# Tuning an antibody Fv against a DUF721 protein

The target is a DUF721 domain-containing protein from Lewinellaceae.

Target sequence: MSKPPKNDPTALKDAFMKLLRNKRNEAGYFKARTKLVWEKFFGKHVADNTRDMMVRNRKLYVYVNNAPLRNQLMMVREGIRKRLNEEFGEEYLEEVVIK

Starting heavy (HC) and light (LC) chains, each numbered sequentially: VH: EVQLVESGGGLIQPGGSLRLSCAASGLTISGKSFSWVRQAPGKGLEWVSVILASDITVYADSVKGRFTISRDNSKNTLYLQMNSLRAEDTAVYYCARDNDKFDSWGQGTLVTVSS VL: DIQMTQSPSSLSASVGDRVTITCQASQDINNYVNWYQQKPGKAPKLLIYDASNLHTGVPSRFSGSGSGTDFTFTISSLQPEDIATYYCQQSAALKKTFGQGTRLEIK

Here is the predicted structure of the unmutated complex.
């Protein structure tokens, strides 16, 4: 059960951005949403070690610079998926892949 | 001024459980990351667990499956639930603000696991 | 996991001496190393973060350097109040690891 948008400027901005997206740009939209929260989720050092992100076929691909971080992010992939979908307000991501 | 105050330590038999608390003041714990770090008597520092700003949690291998880190934002308090305690879990337990560095620490609470 | 090997294990020096402690990471961790001071019976205190940045309120006699796998912590002129154990710690991954510590004593 998703939370309804709050009646505040941030919630209204998010609702408006959803209205502007389209099916051709849906992957780009969720990639951008993910990038906006990544540093908040994991801190600066993880963000600095994240080389790139891609969204394709409702999957998030995260590319990282060091093997221990890759392995550790892999172990929390489901947590990442759930928290990002909660941030999005919908169950968009089906899988998170760490490379 | 940021203060972290741990409580809930004590003497417990092997196999027992304890819940540690870390009450924060001078900062709001919501949306921030915090770790538990322990130190066995006469030994070095050992990282135990983190709860990230996103509420994703990570554990050291030595405690995974036995310990659970959590928080209650309404009480501005962090918790460490410790189950199936072993003698090697005997330590002073610190909570610390985790901002890619441990820049604020509590004074610690002693957990002793002994028959 | 990333291991941090700290040396020496203990060190004895005179007031005014230059003290150097080293830490080696098991892999390249860029500059993601922090240094802590812990006095007996007290919680650790952050001194240096990201290899070389002095934490707020820390005296300028403390410094750090290094990148990659080799890191150095220096006290330029040892003071009596610097008696403590010093720890390095990596923050390049989600699981943090500490060096085993260096116990510093004053002769």

All structures and outcomes here are computed predictions, and none comes from an experiment.

## CDR-L3 and CDR-H2

How does LC Ala93→Phe / Lys95→Pro compare with the start? It ranks far worse. In CDR-L3, Ala93 touches target Leu69, while Lys95 lies against target Gln72 and hydrogen-bonds to it through its backbone. The candidate has no reliable pose. Proline lacks a backbone NH and restricts loop shape, which may be the cause.

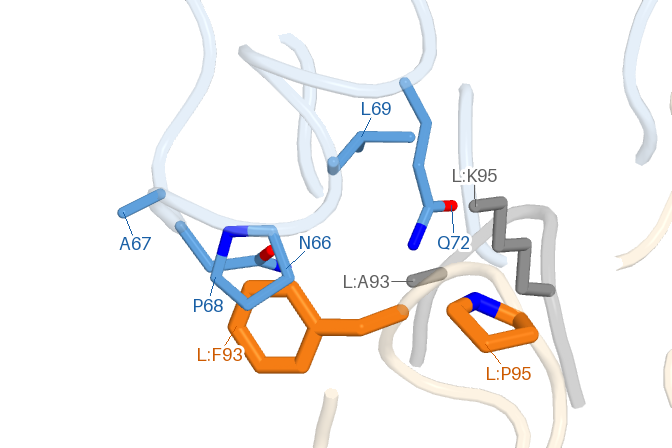
LC Ala93→Phe / Lys95→Pro overlaid on the earlier pose near target Pro68, Leu69 and Gln72, with old side chains gray, new ones orange and target residues blue. In every panel, a dashed line is a polar contact in that particular model; the discussion ignores those that don't recur across predictions.

What does HC Leu52→Phe / LC Lys96→Ser do? It gives a better predicted binder and becomes the running best. HC position 52, in CDR-H2, rests against target Phe42 before and after, and LC position 96 makes no lasting contact either way. Pairing two aromatic rings may help, though the mutations are not tested separately.

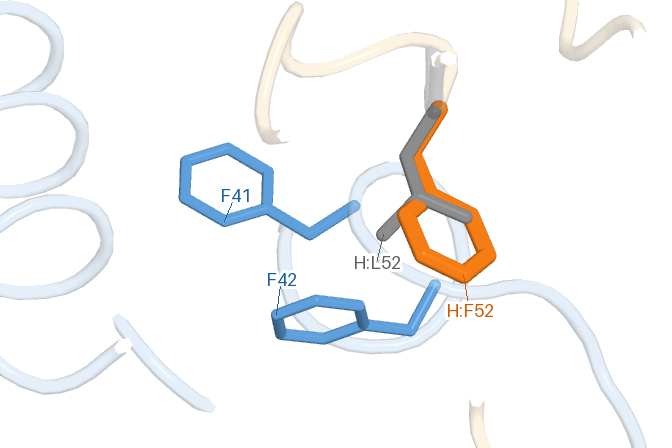
HC Leu52→Phe beside target Phe41 and Phe42.

What about HC Ala53→Gly / LC Ala93→Gly? The rank hardly moves, and neither is kept. HC position 53 only grazes target Lys40 and Phe41 in both forms, and LC Gly93 loosens the contact with target Leu69. LC Tyr32 shifts its hydrogen bond from target Asp48 to Asn49, which LC Ala92 releases. Neither methyl group appears essential.

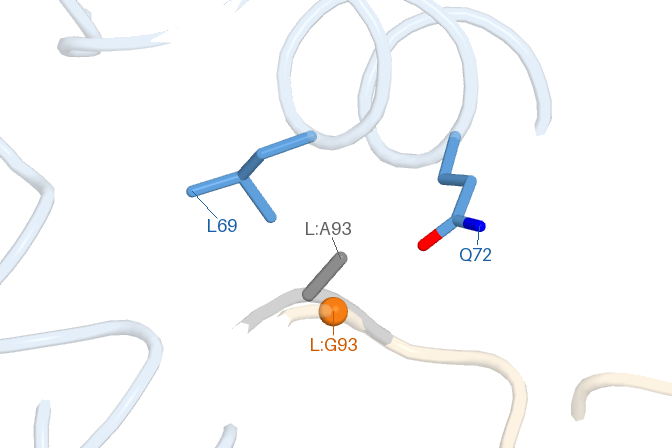
LC Ala93→Gly beside target Leu69 and Gln72.

How does HC Ala53→Leu / Asp55→Gly fare? It scores far below the running best. The original residues only brush the target, Ala53 at Lys40 and Phe41 and Asp55 at Arg83, yet the candidate cannot be placed confidently. Such light contacts do not explain the result; a change in the CDR-H2 turn might.

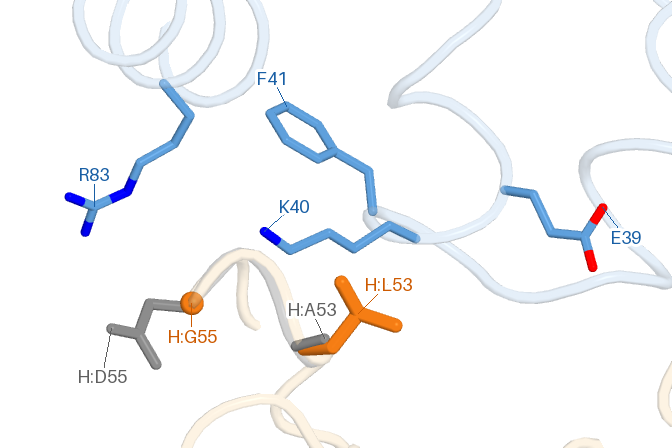
HC Ala53→Leu / Asp55→Gly overlaid on the earlier pose near target Lys40, Phe41 and Arg83.

What follows from HC Phe52→His / LC Ala93→Gly / LC Ser96→Arg? The candidate ranks about level, so the running best stays. HC His52 still meets target Phe42, suggesting that another flat ring can serve. LC Gly93 again only skims the target, and LC Arg96 finds no steady partner. LC Tyr32 switches from target Asp48 to Asn49, and HC Asp100 stops packing against target Gly43 and Lys44.

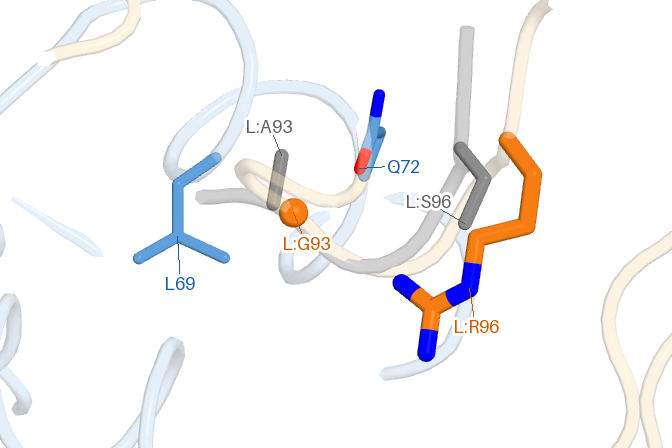
LC Ala93→Gly / Ser96→Arg with target Leu69 and Gln72.

## CDR-H3 and target His45

Where does HC Phe52→Leu / HC Asp100→Met / LC Ala93→Asn rank? It is far inferior by the score, with no dependable pose. HC Asp100, in CDR-H3, hydrogen-bonds to the backbone of target Lys44 and His45. A carboxylate suits the exposed NH groups near a helix's start, and methionine is a poor substitute. The candidate also removes the ring beside target Phe42 and puts a polar group by target Leu69, so the cause may be shared.

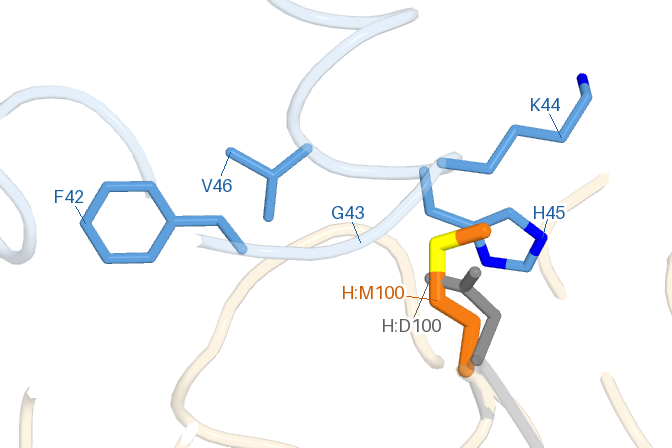
HC Asp100→Met overlaid on the earlier pose near target Gly43, Lys44 and His45.

And HC Ser54→Thr / Ile56→His / Asp100→Glu? This ranks far worse, and its placement is uncertain. Ser54 normally hydrogen-bonds to the backbone of target Phe41, while Ile56 nestles among target Phe42, Val76, Gly79, Ile80 and Arg83. Histidine brings polarity to that largely hydrophobic patch, threonine adds a branch, and glutamate lengthens Asp100's reach. Any could disturb the fit.

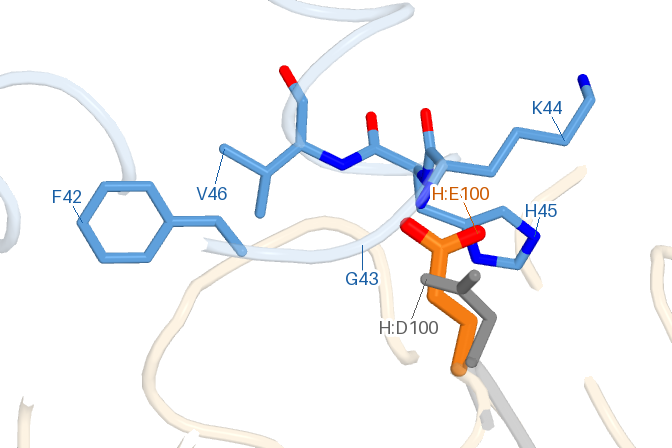
HC Asp100→Glu overlaid on the earlier pose near target Gly43, Lys44 and His45.

What happens with HC Asp100→Tyr / LC Asp50→Asn / LC Ala92→Leu? The modelled interaction gets weaker. HC Tyr100 still touches target His45, but bonds to the backbone of target Phe42 instead of Lys44 and His45. LC Asn50 loses aspartate's hydrogen bond to target His45, and LC Ser91 loses one too. LC Leu92 moves its backbone bond from target Asn49 to His45 and reaches target Asn66 and Pro68. The new contacts apparently cannot offset the disrupted polar network.

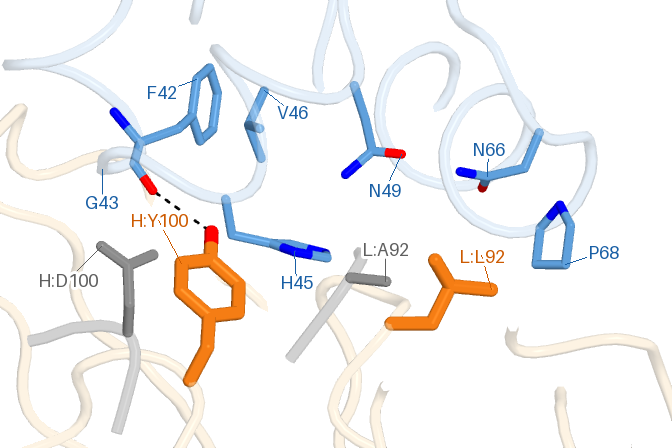
HC Asp100→Tyr / LC Ala92→Leu near target Phe42, His45, Asn66 and Pro68.

## Target Phe42, Leu69 and their surroundings

How does HC Phe52→Ile / LC Gln27→Glu / LC Ala93→Met compare? It is a poorer predicted binder. HC Ile52 and LC Glu27 keep their positions' contacts with target Phe42 and Pro68, respectively. LC Met93 extends beyond target Leu69 to Pro68 and Gln72. However, LC Leu94 loses target Leu69, and HC Ser54 loses its bond to target Phe41, suggesting that the gains come at the expense of established contacts.

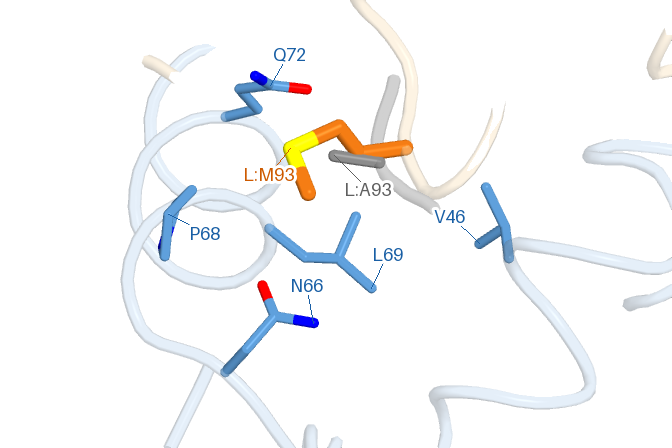
LC Ala93→Met near target Pro68, Leu69 and Gln72.

What does HC Ile56→Val / Thr57→Phe / Val58→Gln bring? It scores far below the running best and yields no trustworthy pose. Valine shortens the side chain that fills the patch between target Phe42 and Ile80. Thr57 and Val58 only skim target Val76, but their larger replacements might alter the loop. The individual effects cannot be separated.

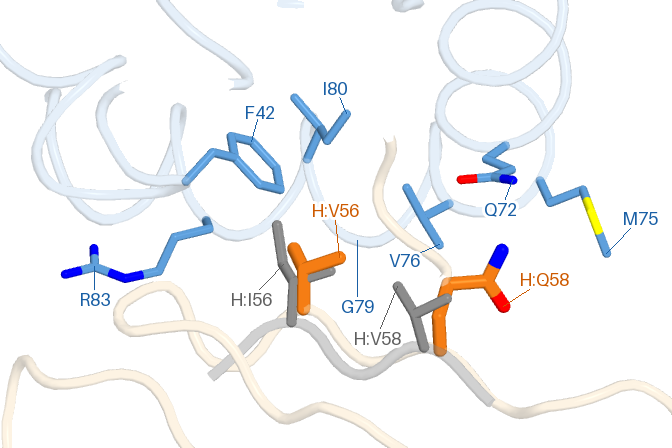
HC Ile56→Val / Val58→Gln near target Phe42, Val76 and Ile80.

## The CDR1 loops and their neighbours

How does HC Asp55→Thr / LC Tyr32→Asp turn out? It ranks far worse, without a settled pose. LC Tyr32, in CDR-L1, lies against target His45 and hydrogen-bonds to target Asp48. Aspartate removes the ring and could repel that acidic partner. HC Asp55 also gives up its charge near target Arg83.

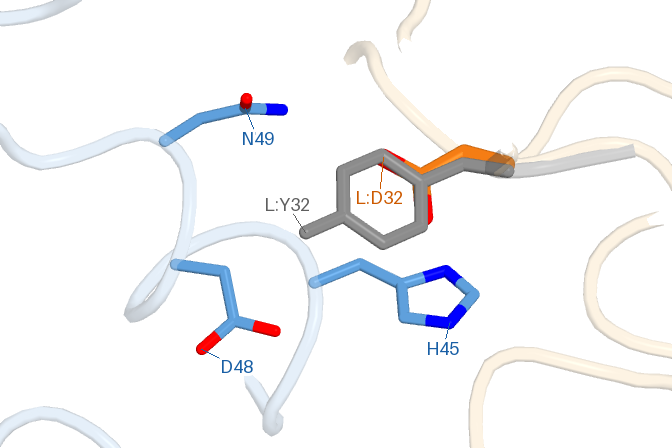
LC Tyr32→Asp overlaid on the earlier pose near target His45, Asp48 and Asn49.

What about HC Ile29→Val / LC Ile29→Val / LC Ala93→Val? The modelled interaction gets stronger, and all three mutations enter the running best. LC Val93 keeps target Leu69 and adds target Gln72, plausibly a good fit for a compact hydrophobic side chain. Neither position 29 has a steady target contact before or after, though either could contribute by shaping its CDR1 loop.

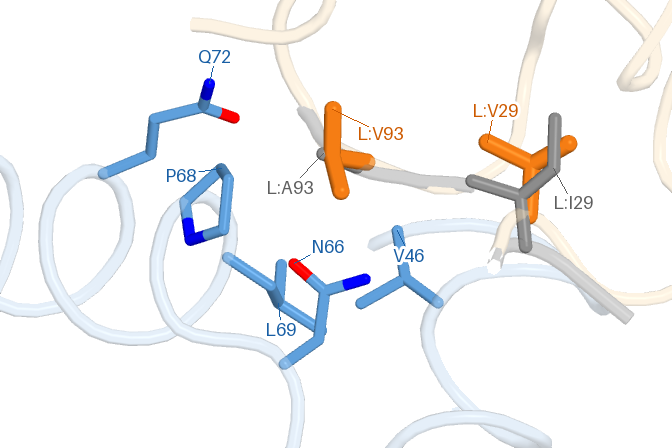
LC Ala93→Val / Ile29→Val with target Pro68, Leu69 and Gln72.

Where does HC Gly31→Asp / LC Asn31→Lys / LC Val93→Phe land? It scores about the same and is not kept. HC Asp31 gains a contact with the oppositely charged target Lys40, while LC position 31 still has no steady partner. LC Phe93 keeps target Leu69 and trades Gln72 for Asn66 and Pro68. Since a ring fits here, the first candidate's result more likely reflects LC Pro95, although the backgrounds differ.

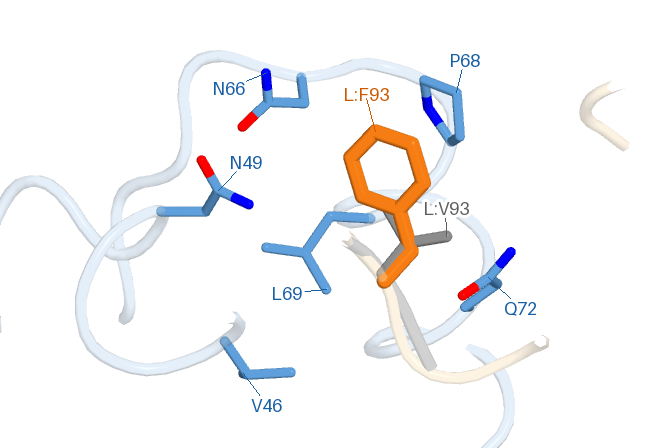
LC Val93→Phe near target Asn66, Pro68 and Leu69.

## LC Leu94 and the CDR-H2 turn

What is the effect of HC Phe52→Trp / LC Ala92→Gly / LC Leu94→Ile? The candidate is a much poorer predicted binder. LC Leu94 reaches target Phe42, Val46, Leu69, Gln72 and Leu73, whereas isoleucine misses Phe42 and Val46. LC Gly92 loses the backbone bond to target Asn49. HC Trp52 still touches target Phe42, but HC Ile56 loses target Arg83. Side-chain shape seems to matter beyond hydrophobicity alone.

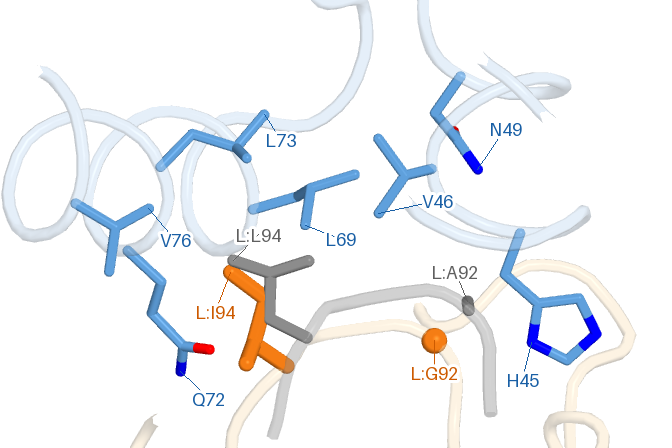
LC Leu94→Ile / Ala92→Gly near target Val46, Asn49, Leu69 and Leu73.

How does HC Asp55→Leu / Ile56→Tyr do? It is far inferior by the score and cannot be positioned reliably. Tyrosine may be too large for Ile56's seat against target Val76, Gly79 and Ile80, and leucine removes the negative charge near target Arg83.

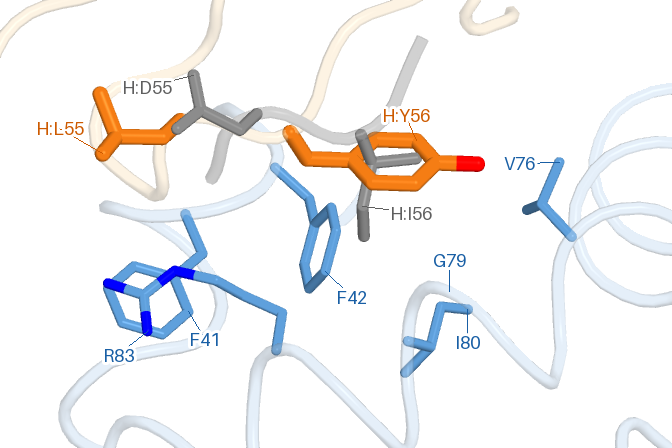
HC Ile56→Tyr / Asp55→Leu near target Phe42, Val76, Ile80 and Arg83.

What comes of HC Ala53→Gln / HC Ser54→Asn / LC Leu94→Trp? It ranks far worse, with its pose in doubt. Tryptophan may overfill LC Leu94's hydrophobic pocket between target Phe42 and Leu73. The two HC mutations enlarge small residues beside target Phe41 and could disrupt Ser54's hydrogen bond.

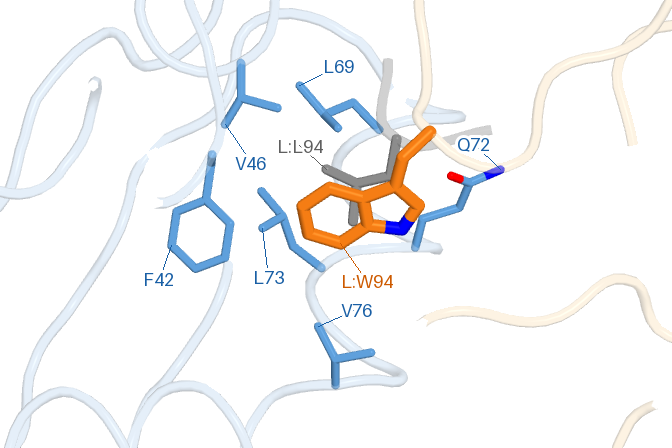
LC Leu94→Trp near target Phe42, Val46, Leu69 and Leu73.

And HC Asp55→Arg / LC Tyr32→Phe? This scores far below the running best, and no convincing pose emerges. LC Phe32 retains a ring but lacks the hydroxyl for bonding to target Asp48. HC Arg55 puts positive charge near target Arg83. Every candidate replacing HC Asp55 ranks far worse, hinting at a role beyond its slight contact, but each also carries another mutation.

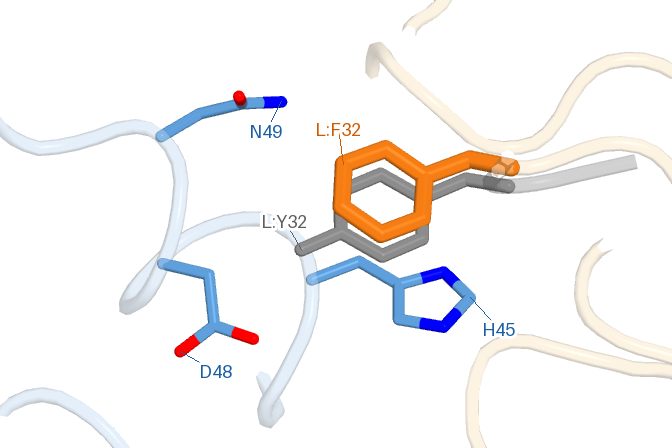
LC Tyr32→Phe overlaid on the earlier pose near target His45, Asp48 and Asn49.

## What this target wants

The overall best carries HC Ile29→Val / Leu52→Phe and LC Ile29→Val / Ala93→Val / Lys96→Ser. It ranks far better than the start, with a confidently modelled interface.

Final sequences: VH: EVQLVESGGGLIQPGGSLRLSCAASGLTVSGKSFSWVRQAPGKGLEWVSVIFASDITVYADSVKGRFTISRDNSKNTLYLQMNSLRAEDTAVYYCARDNDKFDSWGQGTLVTVSS VL: DIQMTQSPSSLSASVGDRVTITCQASQDVNNYVNWYQQKPGKAPKLLIYDASNLHTGVPSRFSGSGSGTDFTFTISSLQPEDIATYYCQQSAVLKSTFGQGTRLEIK

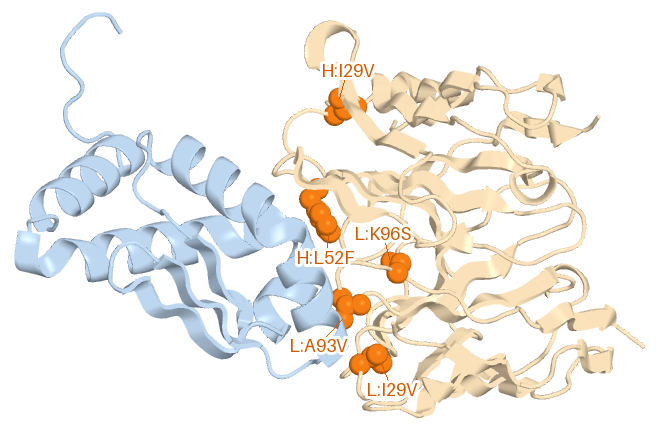
The final complex, with the target pale blue, the binder pale orange and side chains that differ from the start as orange spheres.

The predictions favor two closely fitted aliphatic anchors: HC Ile56 among target Phe42, Val76 and Ile80, and LC Leu94 among target Phe42, Val46, Leu69 and Leu73. They also favor a single aromatic ring at HC position 52, against target Phe42. LC position 93 is more permissive, with valine in the best design.

The favored polar contacts centre on target His45: HC Asp100 at its backbone, LC Asp50 and Ser91 hydrogen-bonding to it, and LC Tyr32 resting on it while bonding to target Asp48. Small HC Ser54 bonds to target Phe41, and the backbones of LC Leu94 and Lys95 hold target Gln72.

The predictions disfavor reshaping either anchor, enlarging HC positions 53 and 54, replacing HC Asp55, HC Asp100 or LC Tyr32, and placing proline at LC position 95. Because every candidate combines mutations, these preferences remain inferences about individual positions.